Client: The target is a bacterial cytochrome c, with this sequence: MRAGLSVCILNREDPRMSLAMALSLGLLFSSQSGFAADPAAGRSTYVAKCQACHGVAGKGDGPAARALPKAPRSFATAEYWAGLTDEKLTATIASGKPGSAMRGFPMEPEQMADLISYLRDFEPKTP

The starting design is an 88-residue minibinder: QRVVFSEENIKEDLEKFLEKLFPNAKMLDSGKTTFEYKGREITVYTVAFEKDGRHEGLVVVQVGDEVFYVPEDEVDEFMEKFEKYLEQ

Structure prediction before any mutation:
């Protein structure tokens, strides 16, 4: 038997509890909107969720990529980054690519922004 | 190297393994990816850690009871030798 009922008793019928929760939620959103992206935190997410397939240098050569019929796309090319917005990156990471081995990794907006900031470090710089 | 990772205690086992390799390292996050290659089940653990104010990563490859530490810059060389090892 499971006692997974605790969440259902958050007292939705209590206006004071609803107001307090709304205020707390608003503060969380404000804090997240004010944070600058942190690529060091993004690296930790990359290591945990992406590196096994995409590789240490983002070349699509991770140890797990060997089991894939087609290697993952390399982030280390200018072609990959041409015209690529943070919105498109977010959608690809959160939802994955249908019909491929790239599954979705939904995550909190701050964690996603940190990850994207780290991924952009793979973009080749102009000589 | 003979380190056994249990599924129930995977985070603790990875932390203990990390401490043996890099004293004072602090684990930040970790991932587990399991796949089949050449008829063998292979598990890859990727560990993000902090040491001396720097964020670093460790790759650990497991097949059966055997565990291999892999420096991030040697993954390709390791995998080539590992593939030959799997054929034996």

Which site does it cover?

Consultant: A mostly helical surface. One target stretch runs from Ala40 to Ala52, another includes Pro63, Ala64, Arg66 and Ala67, and loop residues Val56 and Asp61 lie between them. The binder faces it with three strands and its second helix. All structures and outcomes here are computed, not measured.

Client: What does His55Glu do, on the binder's third strand?

Consultant: It is predicted to be severely damaging. His55 rests against target Ala40 and hydrogen-bonds to its backbone, whereas the mutant has no reliable modelled placement. A carboxylate may be a poor substitute for a ring here.

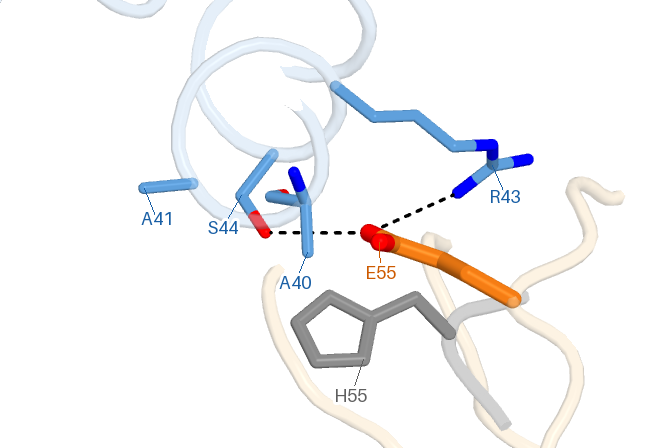
His55Glu near target Ala40, Arg43 and Ser44, with the old side chain gray, the new one orange and target residues blue. Only one of the repeated predictions is pictured each time, with dashes for its possible hydrogen bonds; only those that persist from model to model count as bonds in the text.

Client: And Glu72Gln, in the second helix?

Consultant: This too is predicted to be very damaging. Glutamine still touches target Val56, but trades the salt bridge with Arg43 for a hydrogen bond to Gln51. Binder Thr33 and Val75 also lose their packing. A neutral amide apparently cannot replace the charge pairing.

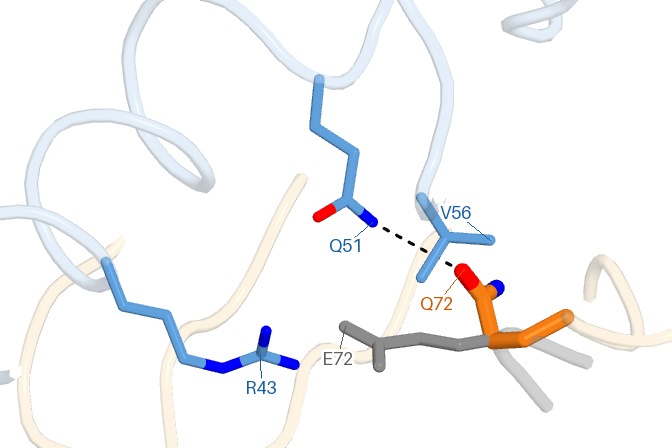
Glu72Gln with target Arg43, Gln51 and Val56.

Client: How does Tyr37Leu fare, on the first strand?

Consultant: It is predicted to be advantageous and becomes the running best. Both side chains lie against target Arg66, so the contacts leave the gain unexplained. Perhaps compact leucine fits arginine's hydrocarbon stem more easily.

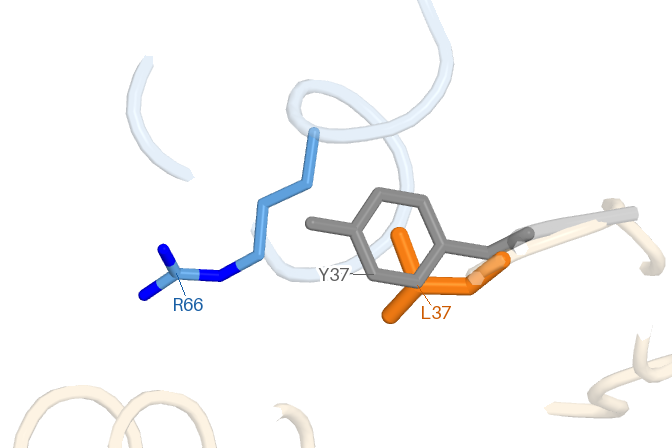
Tyr37Leu beside target Arg66.

Client: What about Phe35Glu, on the same strand?

Consultant: The replacement is predicted to be highly damaging. Phenylalanine covers target Pro63, Ala64 and Ala67, while glutamate reaches only Ala67. Binder His55 gains hydrogen bonds, but Asp29 and Thr33 lose contacts. This nonpolar patch probably offers a charge little in return for shedding water.

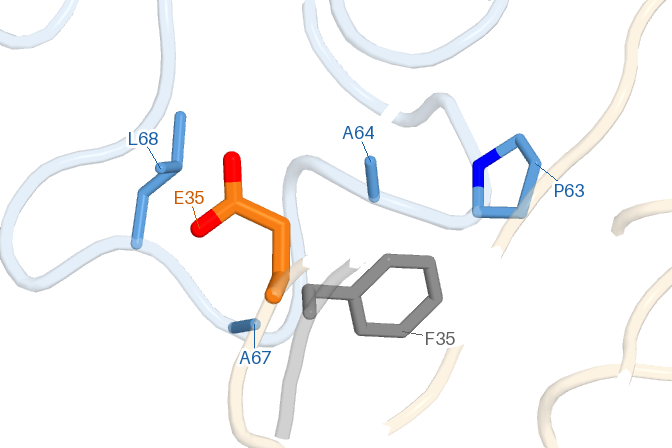
Phe35Glu with target Pro63, Ala64, Ala67 and Leu68.

Client: And Phe35Leu?

Consultant: Leucine is also predicted to be severely damaging. It keeps target Ala64 and Ala67 but misses Pro63, and binder Asp29 leaves target Ser44, although His55 again gains hydrogen bonds. Hydrophobicity alone seems insufficient without a broad ring against the proline.

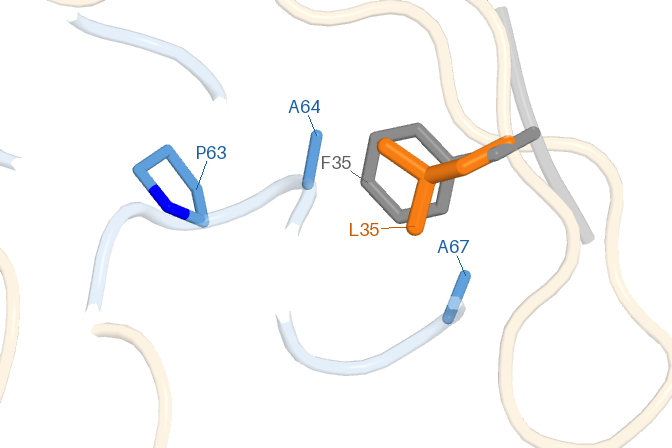
Phe35Leu by target Pro63, Ala64 and Ala67, with the old binder laid onto the new pose.

Client: What happens with Thr46Ile, on the second strand?

Consultant: It is predicted to be very damaging. Threonine nestles against target Val47 and Ala52 and hydrogen-bonds to the Val47 backbone. Isoleucine yields no trustworthy arrangement of the complex, plausibly because it is larger and lacks the hydroxyl.

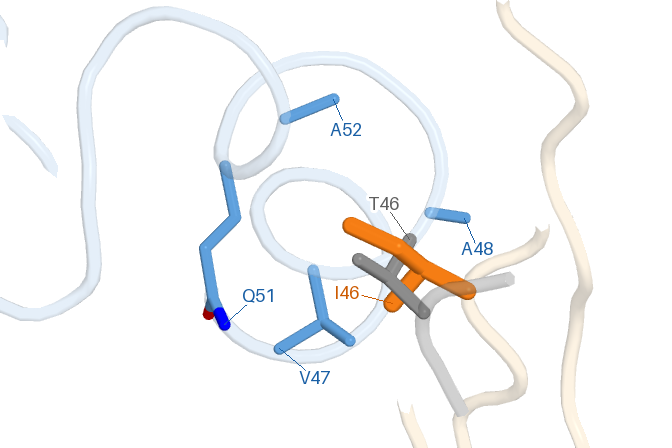
Thr46Ile among target Val47, Ala48, Gln51 and Ala52.

Client: Does Leu28Ala, on the first strand, change anything?

Consultant: It is predicted to be tolerated, with no clear change, and is not carried forward. Either residue only grazes target Ser44, and binder His55 picks up contact with target Arg43. Leucine's bulk seems to add little at this edge.

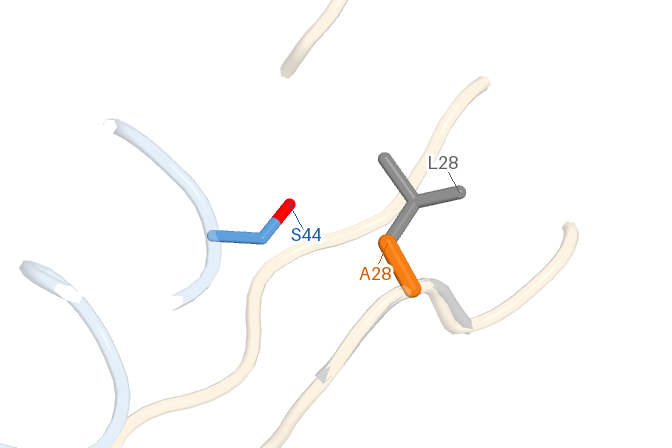
Leu28Ala near target Ser44, with the old binder superimposed on the new pose.

Client: How about Phe35Tyr?

Consultant: Tyrosine is predicted to be damaging, though less so than glutamate or leucine. It still covers target Pro63, Ala64 and Ala67, and adds a hydrogen bond to the Pro63 backbone. The contacts don't explain the loss, but accommodating the hydroxyl may cost more than that bond returns.

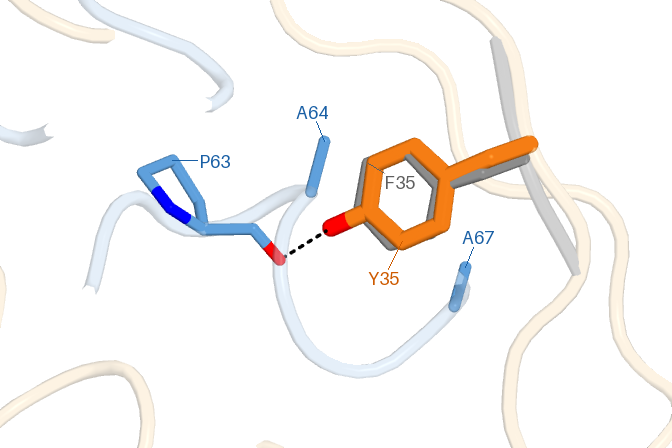
Phe35Tyr with target Pro63, Ala64 and Ala67.

Client: What of Ala48Arg, on the binder's second strand?

Consultant: That mutant is predicted to be highly damaging. Alanine sits against target Ser44 and Val47. With arginine the binder docks differently, keeping Val47 but bringing a positive charge up against target Arg43. Crowding and repulsion are both likely causes.

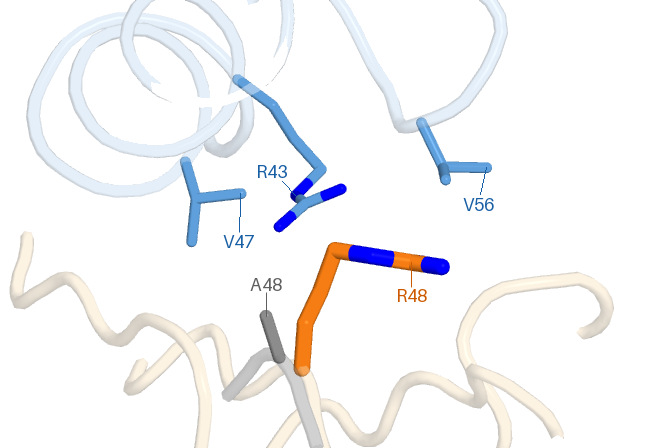
Ala48Arg near target Arg43, Val47 and Val56, with the old binder laid onto the new pose.

Client: And Thr33Met/Met79Glu, in the first strand and second helix?

Consultant: Together they are predicted to be damaging. Binder position 33 moves from target Ala52 to Cys53, and position 79 exchanges packing on Pro63 and Arg66 for a salt bridge with Arg66. The binder shifts, gaining hydrogen bonds elsewhere, while its Val75 leaves Pro63 and its Asp29 leaves Ser44. Uncovering the proline may matter, but neither replacement can be blamed individually.

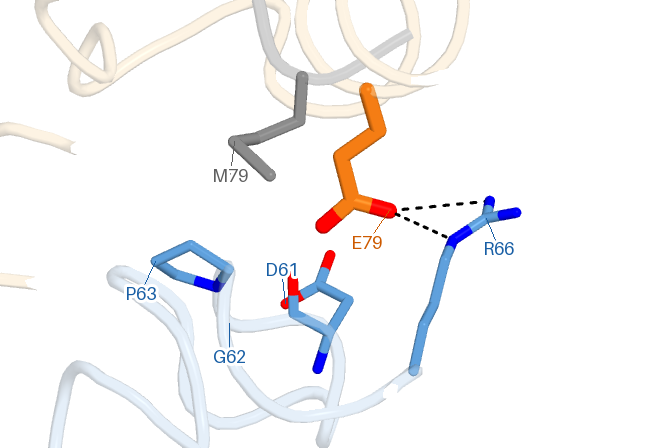
Met79Glu with target Asp61, Gly62, Pro63 and Arg66.

Client: What does Val44Glu/Asp76Asn do, in the second strand and second helix?

Consultant: The pair is predicted to be advantageous, and both join Leu37 in the running best. Valine scarcely reaches target Pro63, whereas the longer glutamate lies against Pro63 and Ala52. Binder Asp76 sits near the like charge of target Asp61, and asparagine hydrogen-bonds to it instead. Binder His55 also regains its bond to target Ala40. Better packing and relief of repulsion could each contribute, but their shares are unknown.

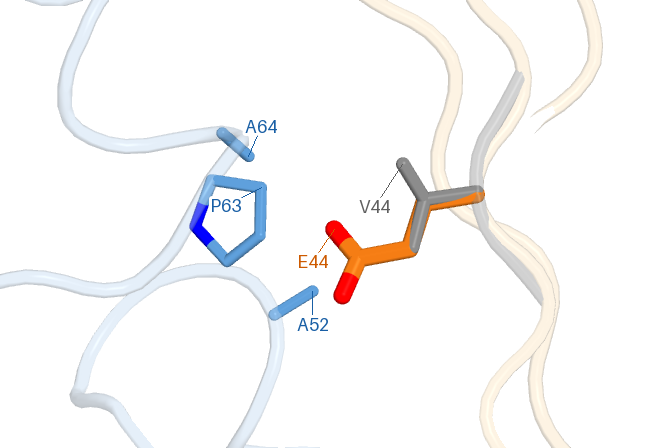
Val44Glu with target Ala52, Pro63 and Ala64.

Client: And Ser6Asp/Glu50Trp, in a loop and the second strand?

Consultant: This combination is predicted to be damaging. Neither position touches the target consistently, before or after, yet binder His55 and Glu56 lose their hydrogen bonds to target Ala40 and Arg43. The effect is presumably indirect and cannot be assigned to either replacement.

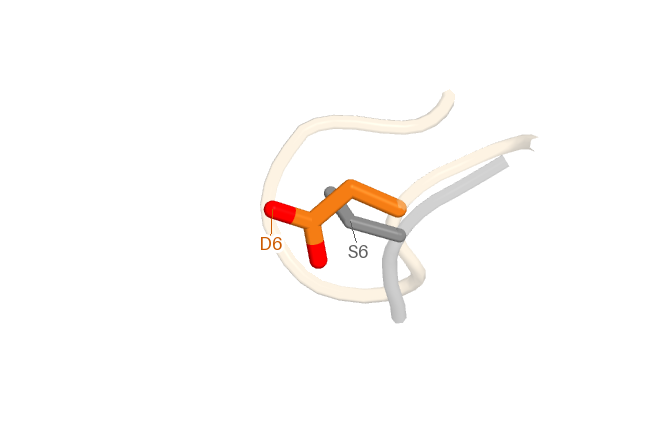
Ser6Asp, with no target residue close enough to be drawn.

Client: How does Gly57His do, on the third strand?

Consultant: It is predicted to be severely damaging. Glycine only brushes target Arg43, while histidine hydrogen-bonds to it and presses against it and Val47. Binder His55 gains a bond to target Ser44, but the backbone bond from binder Glu56 to Arg43 disappears. The added bulk may prevent the strand from seating closely.

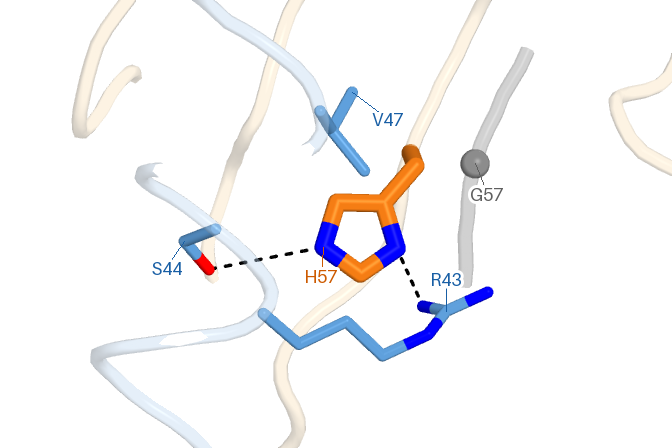
Gly57His with target Arg43, Ser44 and Val47.

Client: What about Asp29Lys, on the first strand?

Consultant: The charge reversal is predicted to be very damaging. Aspartate rests on target Ala48, and with lysine no dependable binding position emerges. There is no salt bridge to lose, so the cause is unclear, though length or charge may be responsible.

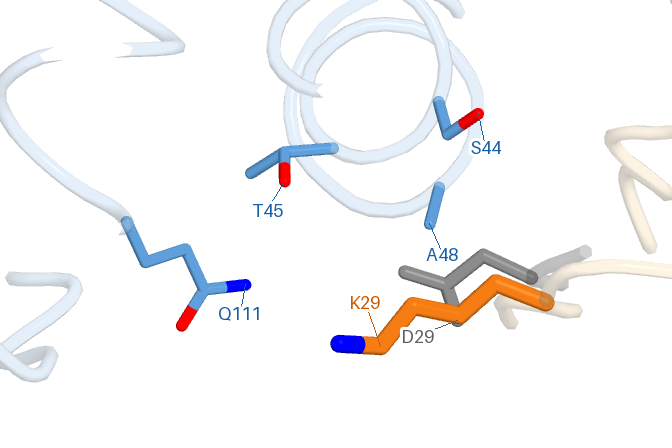
Asp29Lys near target Ser44, Thr45 and Ala48, with the mutant laid onto the earlier design's pose.

Client: And His55Phe?

Consultant: It is predicted to be tolerated, about level with the running best, which stays unchanged. Phenylalanine gives up histidine's hydrogen bond and packing at target Ala40 and settles on Arg43, Ser44 and Val47. Binder Glu56 loses its backbone bond to Arg43. Given the glutamate result, a ring seems more important here than the Ala40 bond.

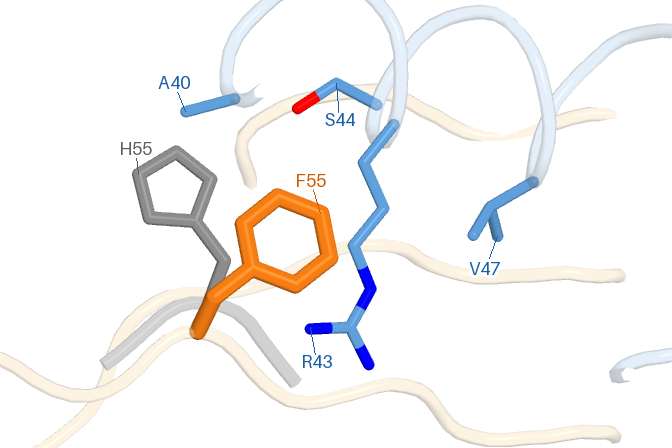
His55Phe with target Ala40, Arg43, Ser44 and Val47.

Client: What does Val61Phe do, on the binder's third strand?

Consultant: It is predicted to be advantageous and becomes the running best. Valine makes no lasting target contact, but phenylalanine reaches target Pro63. The binder shifts, and its His55 leaves target Ala40 to lean on Arg43. Extra nonpolar cover on the proline is the likely benefit.

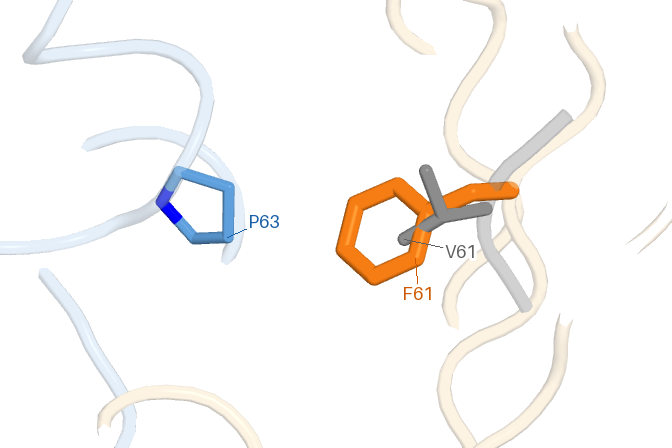
Val61Phe beside target Pro63.

Client: Which design is best overall?

Consultant: Tyr37Leu/Val44Glu/Val61Phe/Asp76Asn, which is predicted to be highly advantageous relative to the start and has a confidently modelled interface.

Its sequence is: QRVVFSEENIKEDLEKFLEKLFPNAKMLDSGKTTFELKGREITEYTVAFEKDGRHEGLVVFQVGDEVFYVPEDEVNEFMEKFEKYLEQ

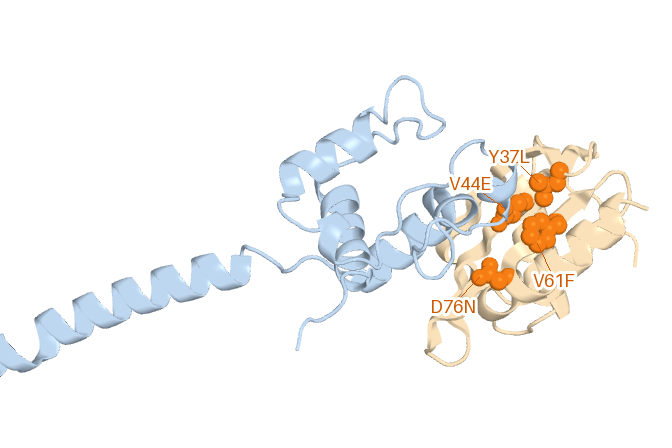
The whole final complex, with the target pale blue, the binder pale orange and side chains that differ from the start as orange spheres.

Client: So what does this target want from a binder?

Consultant: The predictions favor close packing around target Pro63, supplied by binder Phe35, Glu44, Phe61, Val75 and Met79. Phenylalanine outperforms every alternative tried at position 35, and leucine is preferred to tyrosine at 37, beside target Arg66.

Against target Arg43 to Ala48, they favor small binder residues, namely Thr46 with its hydroxyl, Ala48 and Gly57, along with Asp29 and a ring at 55. Charge should match its surroundings: binder Glu72 pairs with target Arg43, Glu83 with Arg66, and neutral Asn76, introduced together with Glu44, faces Asp61.

They disfavor added bulk at binder positions 46, 48 and 57, positive charge at 29 or 48, glutamate at 35 or 55, and neutralizing Glu72. Extra hydrogen bonds are no assurance of better predicted binding, especially when they come at the expense of packing on target Pro63.